Researcher: The target is bacterial biotin carboxylase, possibly a single domain of it: MKQVAANMAGTVFKVLVQAGDVVTAGQDLIVLESMKMEIPFAAEGAGKVAEVKVQVGDFVNEGDILVVLEE

The binder is a nanobody that starts as: QVQLVETGGGSVQAGDSLTLSCAASERISSNYLVGWYRQVPGKEREPVAALLIRTGETNYADSVEGRFTISRDNAKNTMYLRMSSLKPEDTAVYYCAAINLLISPSSPSYWGQGTQVTVSS

The two are predicted to dock like this:
């Protein structure tokens, strides 16, 4: 299991995946709203989503876990 | 890894313009948000301007909107902050940054060393 953390603070604007989804490298997973911008955060590599730990409207800080991936 | 070096800071008077440069030691990929932050002693570092490389979208802090412009020259691996109509409140250390948008962080985010901007009334 690999925990994937936010690289900056923001409010969760969109959640683009759910548990059980298979993702590929470069696939957007979460969109944060920060600095009045919608900032997509993408998977670095392929994986299967084990858990999504956030929902639309949540505020997150750098280091907060967003998604858990299986490997 | 990538080094970011700010230049162009200095002392100017209110109403003047100044352009900051941020040279990267190598290409910054489309998986980064690039931007400028500033910090006044005793306060938290705050965002000033950002550019999303993947789309070219830019945005600015309310306090600088209409006065500051972020831009990038891909061929030179250099980002700019053109600051006009400067105010004493703009006095700060300015940092350029590249924030990694891949949420499995094998690649780090990068920060420059900062350059001082001082605006006298």
């Amino acid at each position: 299991m690999k925990q994937v953390a936010a690289n900056m603070a923001g409010t969760v604007f969109k959640v683009l995946v759910q548990a059980g989804d298979v993702v590929t490298a470069g696939q957007d997973l979460i969109v944060l709203e920060s600095m009045k911008m919608e900032i997509p955060f993408a998977a670095e590599g392929a994986g299967k989503v084990a858990e999504v730990k956030v929902q639309v409207g949540d505020f997150v800080n750098e280091g907060d876990i967003l998604v858990v991936l299986e490997e | 890894q990538v080094q970011l070096v700010e230049t162009g800071g200095g002392s100017v008077q209110a109403g003047d313009s100044l352009t900051l440069s941020c040279a990267a030691s190598e290409r910054i990929s489309s998986n980064y948000l690039v931007g400028w932050y500033r910090q006044v002693p005793g306060k938290e570092r705050e965002p000033v301007a950002a550019l999303l490389i993947r789309t070219g979208e830019t945005n600015y802090a309310d306090s600088v909107e209409g006065r500051f412009t972020i831009s990038r020259d891909n061929a030179k691996n250099t980002m700019y902050l053109r600051m006009s109509s400067l105010k004493p409140e703009d006095t700060a250390v300015y940092y350029c940054a590249a924030i990694n948008l891949l949420i499995s962080p094998s690649s780090p985010s990068y920060w420059g060393q900062g350059t001082q901007v001082t605006v006298s009334s």

Where do they meet?

Modeller: The binder's CDR3 lies against target residues Val4, Asn7, Met8 and part of the stretch from Ile39 to Glu44. CDR2 and the framework cover the target's Met35, Lys36 and Met37. Numbering is sequential along each chain, with no antibody scheme. Every complex here is a model and every outcome a prediction, with nothing measured.

Researcher: Each round builds on the best design so far, the reference. What does L52F in CDR2 do?

Modeller: Predicted binding is greatly reduced. Binder Leu52 only grazes target Met37, Glu38 and Pro40, yet with phenylalanine the nanobody cannot be placed reliably. The ring may not fit there.

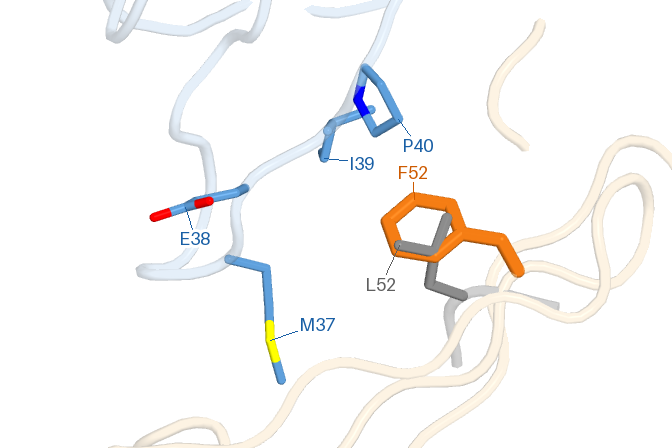
L52F beside target Met37, Glu38 and Pro40, with the old side chain gray, the new one orange and target residues blue. Here and below, any dashes link polar atoms that lie close in one sampled model; the discussion ignores those that don't recur across predictions.

Researcher: And L52V with S104T in CDR3?

Modeller: That scores below the reference. The shorter valine loses leucine's light contacts, while threonine keeps serine's hydrogen bond to target Glu44. Packing on target Met8, Met35 and Lys36 also thins. Position 52 may need leucine's reach, though neither change is isolated.

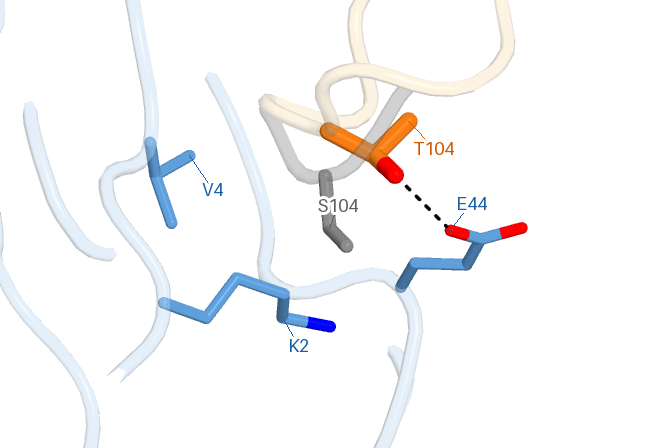
S104T near target Lys2, Val4 and Glu44.

Researcher: What about I103L and S109P, both in CDR3?

Modeller: Predicted binding is improved, and this becomes the reference. Binder Leu103 still rests on target Val4 and Phe41, trades Leu29 for Asn7, and adds a backbone hydrogen bond with Glu44 to the one with Ala42. Binder Pro109 reaches target Glu62, where serine had no lasting contact. Extra backbone pairing or a stiffer loop could explain the gain.

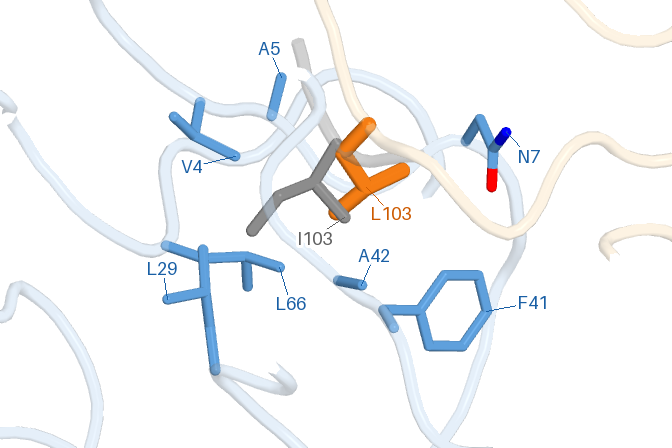
I103L among target Val4, Asn7, Leu29 and Phe41.

Researcher: How do R54Y in CDR2 and N100D in CDR3 fare?

Modeller: Predicted affinity is much lower. Binder Arg54 forms a salt bridge with target Asp28, whereas the uncharged tyrosine finds no stable partner. Position 100 keeps its backbone hydrogen bond to target Asn7, so the lost charge pair is the likelier cause.

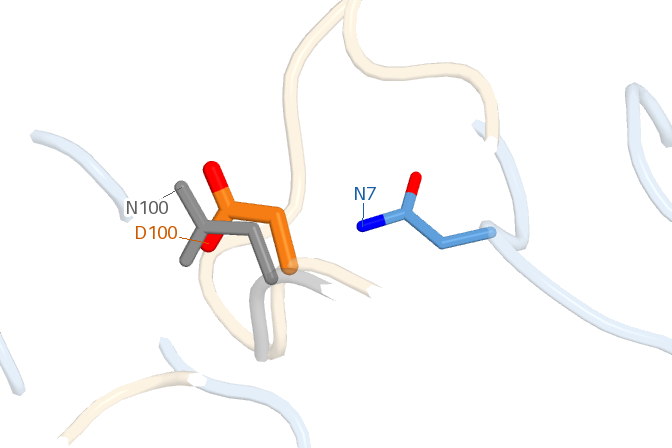
N100D beside target Asn7.

Researcher: What happens with A50K in CDR2 and L101F in CDR3?

Modeller: The pair is predicted to be very harmful. In the reference, binder Ala50 sits against target Met35, and binder Leu101 against target Ile39 and Phe41. Both replacements are larger and one is charged, so crowding is plausible, but there is no trustworthy model of the new contacts.

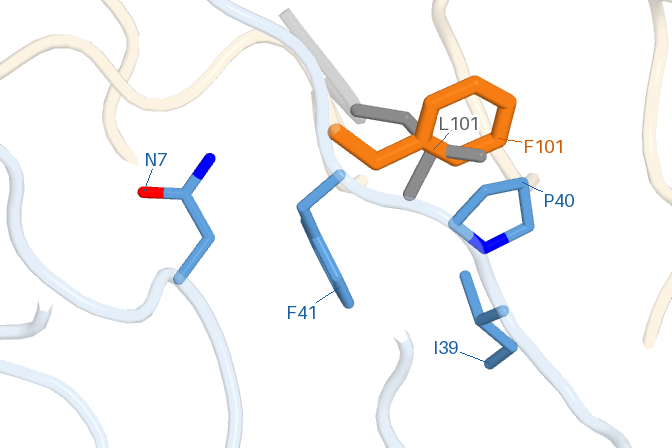
L101F near target Ile39, Pro40 and Phe41.

Researcher: And I99F alone, in CDR3?

Modeller: It is predicted to boost binding and joins the reference. Isoleucine contacts only target Met8 at this stage, while phenylalanine covers both Asn7 and Met8. The broad ring probably suits this target loop by burying more of its surface.

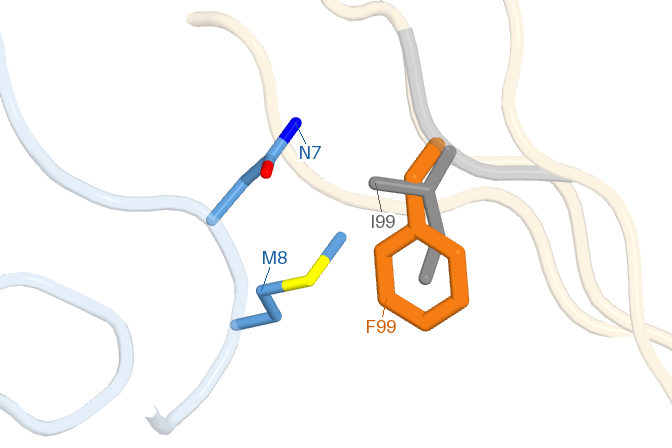
I99F beside target Asn7 and Met8.

Researcher: What does E57A do in CDR2?

Modeller: Predicted binding is essentially unchanged, so the reference stays. Glutamate lies against target Met37 and alanine hardly reaches it, which suggests that this contact contributes little.

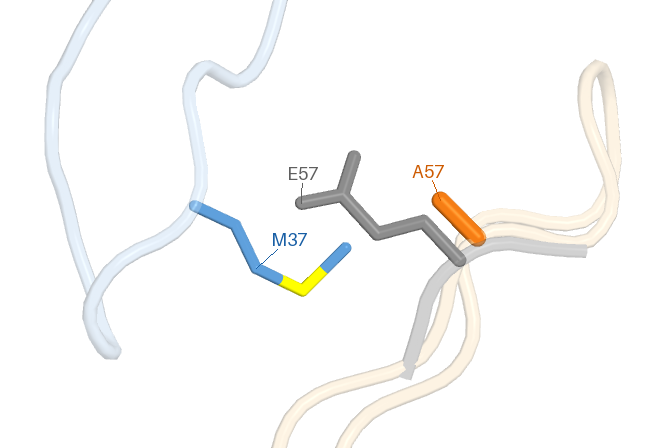
E57A beside target Met37.

Researcher: How about S104T with P105E in CDR3?

Modeller: Predicted affinity is higher, and both changes are kept. Position 104 gives up packing against target Glu44 and forms a backbone hydrogen bond with target Ala5. Binder Glu105 retains proline's contact with target Lys2 and adds Gln3. Removing proline may let the loop settle along that strand. S104T also appeared in an unfavorable pair, so it cannot be credited alone.

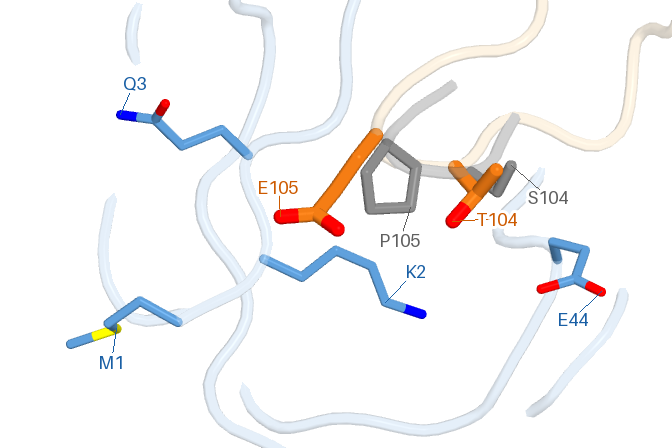
S104T and P105E near target Lys2, Gln3 and Glu44.

Researcher: What comes of L101I with L103N?

Modeller: It scores far below the reference. Binder residue 101 shifts from target Ile39 and Phe41 to Pro40. Binder Asn103 merely brushes target Val4 and Ala5, losing both of that position's backbone hydrogen bonds. A short polar side chain seems poorly suited to this hydrophobic patch, though either change could contribute.

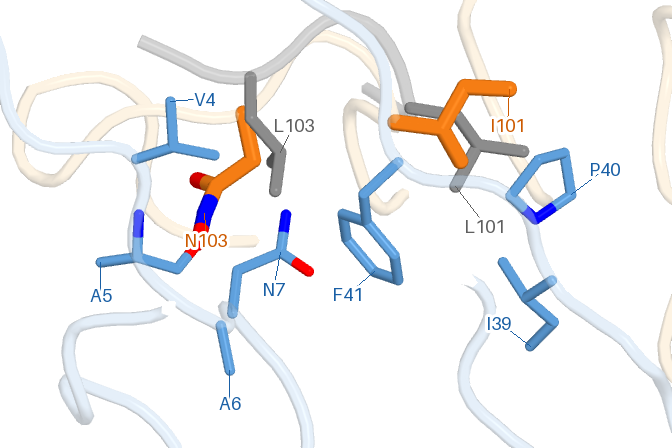
L101I and L103N among target Val4, Ala5, Ile39, Pro40 and Phe41.

Researcher: And N100S with S107N, both in CDR3?

Modeller: They are predicted to be harmless, but are not kept. Both positions hydrogen bond to target Asn7 through their backbone before and after, which probably makes the side chains less important.

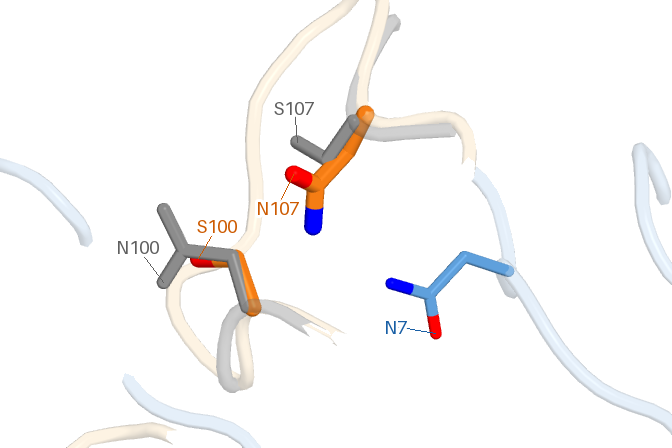
N100S and S107N around target Asn7.

Researcher: What about L52Y with T104Y?

Modeller: Predicted binding is sharply reduced. Binder Tyr52 leans on target Met37, while binder Tyr104 contacts target Glu44 and loses the backbone bond with Ala5. Given L52F, a ring at 52 is suspect, although this round cannot separate the changes.

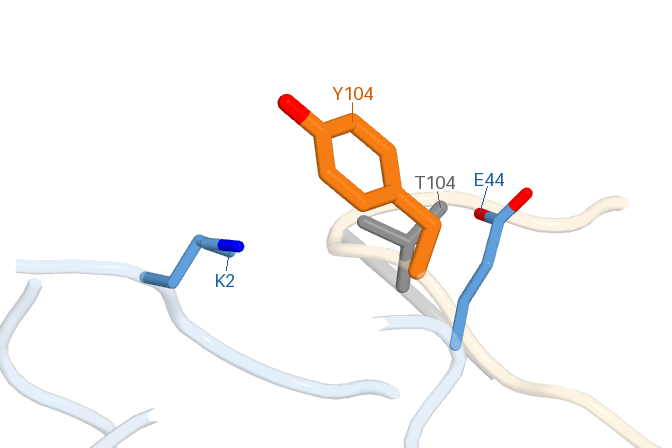
T104Y near target Lys2 and Glu44.

Researcher: How does F99S with L103R fare?

Modeller: It is predicted to diminish binding greatly. Serine barely reaches target Asn7 and Met8, which the ring covered. Arginine keeps contact with target Val4, Asn7 and Phe41 and adds a hydrogen bond to Ala5, but loses the backbone bond with Glu44. Lost packing and a charge on a hydrophobic patch may both cost something.

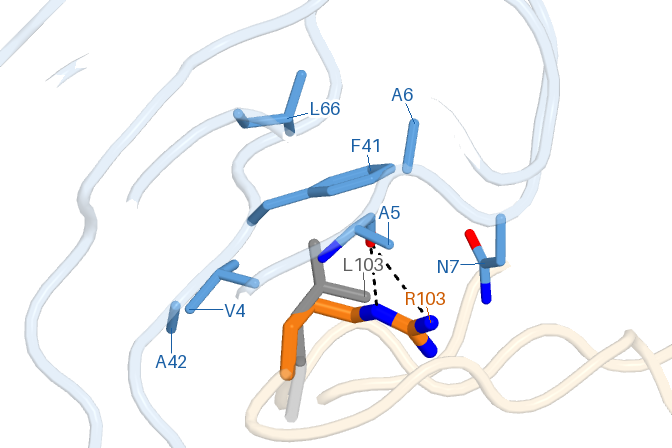
L103R among target Val4, Ala5, Asn7 and Phe41.

Researcher: And L102I with S107N in CDR3?

Modeller: Predicted affinity is about level, and the reference stands. Isoleucine lies against target Glu44 as leucine does, and position 107 keeps its backbone bond to target Asn7.

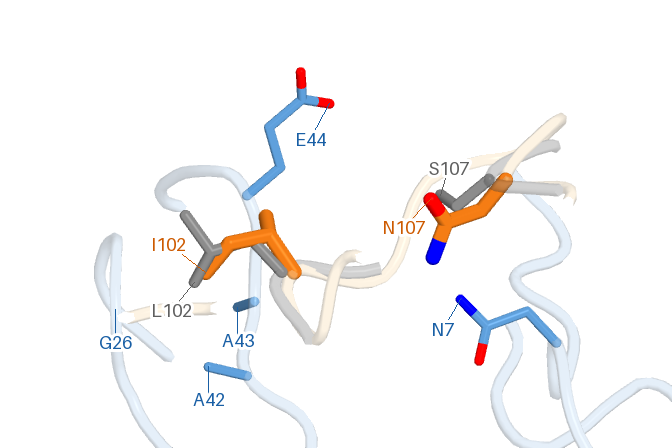
L102I and S107N near target Asn7, Ala42 and Glu44.

Researcher: What does L102N with T104Y give?

Modeller: It scores about the same, so neither is adopted. Binder Asn102 still contacts target Glu44. Binder Tyr104 meets target Lys2 and Glu44, and the backbone bond with target Ala5 passes to binder Glu105. Tolerance of T104Y here points toward L52Y as the problem in their earlier pairing.

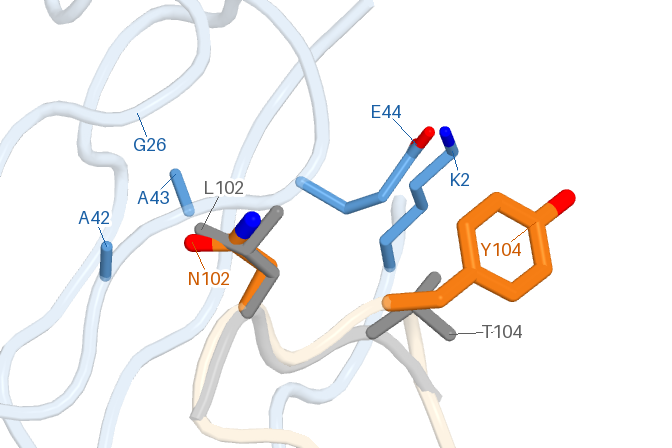
L102N and T104Y near target Lys2, Ala42 and Glu44.

Researcher: How about L101I with L103Y?

Modeller: Predicted affinity is far lower. Isoleucine holds target Phe41 but loses Ile39. Tyrosine only skims target Ala42 and Glu44, giving up leucine's packing and backbone bonds. It may be too bulky, but both this pair and the L103N pair include L101I, so the blame is uncertain.

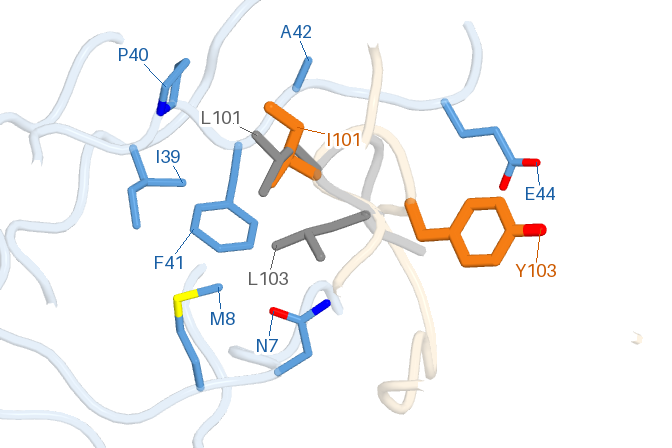
L101I and L103Y among target Ile39, Phe41, Ala42 and Glu44.

Researcher: And V34I in CDR1?

Modeller: Predicted binding is about unchanged, and valine stays. Neither side chain makes lasting contact with the target, so the extra carbon presumably adds nothing to the interface.

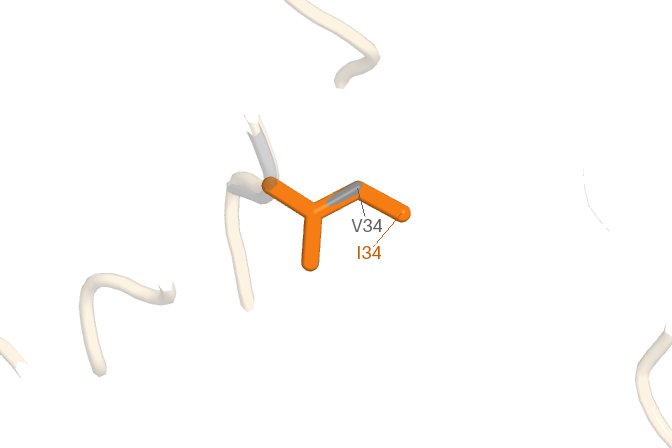
V34I, with no target residue close enough to draw.

Researcher: What does S107N do alone?

Modeller: It is predicted to be harmless, and the reference holds. Its backbone bond to target Asn7 persists. Binder Leu103 and Thr104 lose their backbone bonds with target Glu44 and Ala5 respectively, suggesting that those two bonds are dispensable.

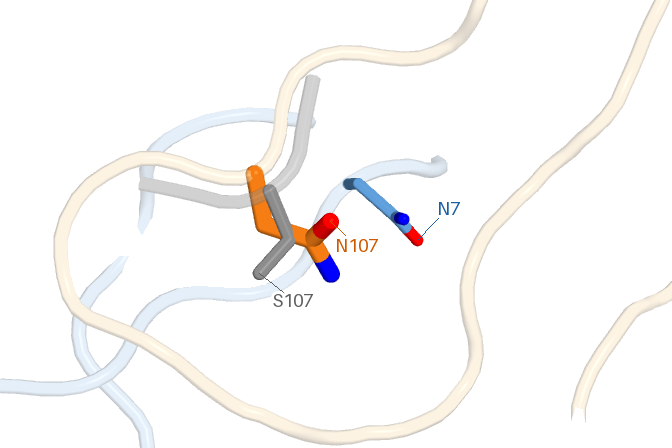
S107N beside target Asn7.

Researcher: What about L52N with F99K?

Modeller: That scores far below the reference, and no dependable complex emerges. A polar group replaces the leucine near target Met37 and Pro40, and a charge replaces the ring on target Asn7 and Met8. Either loss of hydrophobic surface could be responsible.

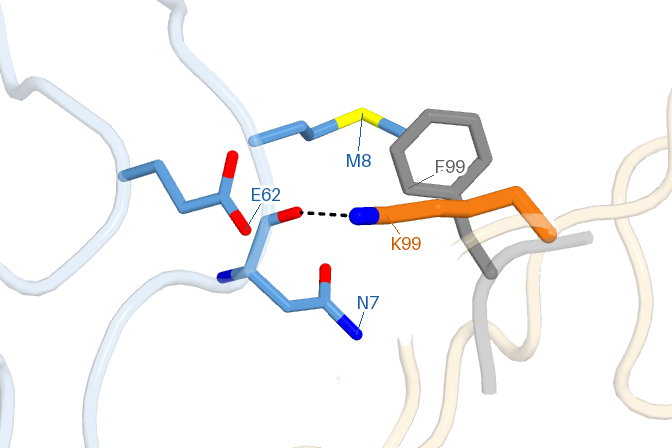
F99K near target Asn7, Met8 and Glu62.

Researcher: And N100S alone?

Modeller: Predicted affinity hardly moves, so asparagine stays. Serine preserves the backbone hydrogen bond to target Asn7, again suggesting that the side chain matters little.

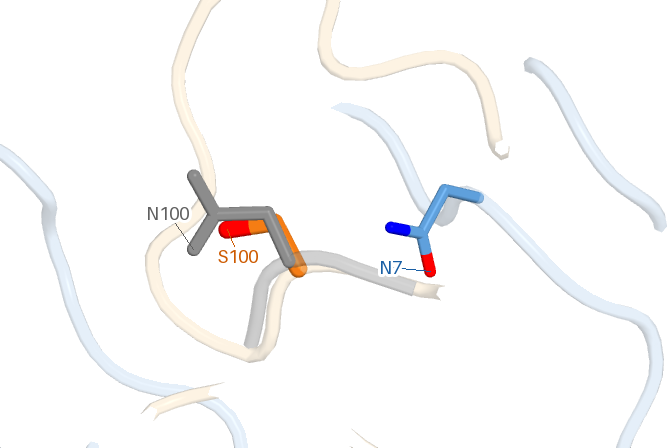
N100S beside target Asn7.

Researcher: Which design is best overall?

Modeller: The one carrying I99F, I103L, S104T, P105E and S109P. Its predicted binding is greatly improved over the start, and its interface is modelled with confidence: QVQLVETGGGSVQAGDSLTLSCAASERISSNYLVGWYRQVPGKEREPVAALLIRTGETNYADSVEGRFTISRDNAKNTMYLRMSSLKPEDTAVYYCAAFNLLLTESSPPYWGQGTQVTVSS

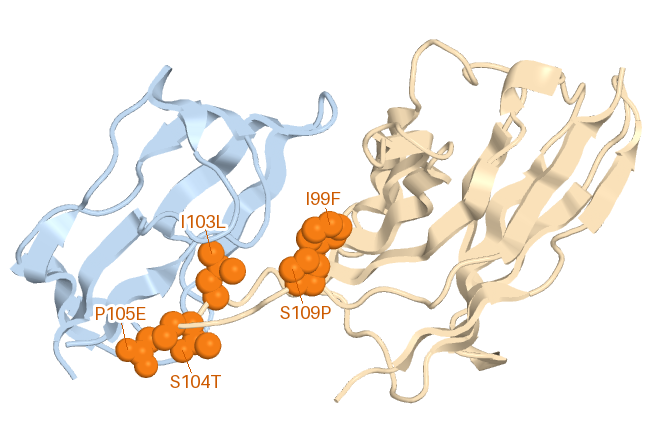
The final complex, with the target pale blue, the binder pale orange and the changed side chains as orange spheres.

Researcher: What does this target want from a binder?

Modeller: The predictions favor a CDR3 that pairs its backbone with target Ala42 and presents well-fitted hydrophobic side chains: phenylalanine at 99 over target Asn7 and Met8, leucine at 101 on target Ile39 and Phe41, and leucine at 103 on target Val4 and Phe41. Binder Thr104, Glu105 and Pro109 extend the interface, though each arrived in a pair.

Outside CDR3, they favor keeping binder Leu52 despite its light contacts, and probably the small Ala50 and the positive Arg54 facing target Asp28. Binder positions 34, 57, 100, 102 and 107 tolerate some substitution without predicted gain. They disfavor a ring at 52 and, on the evidence of paired changes only, smaller or polar residues at 52 or 99, reshaping 101, and polar, charged or aromatic residues at 103.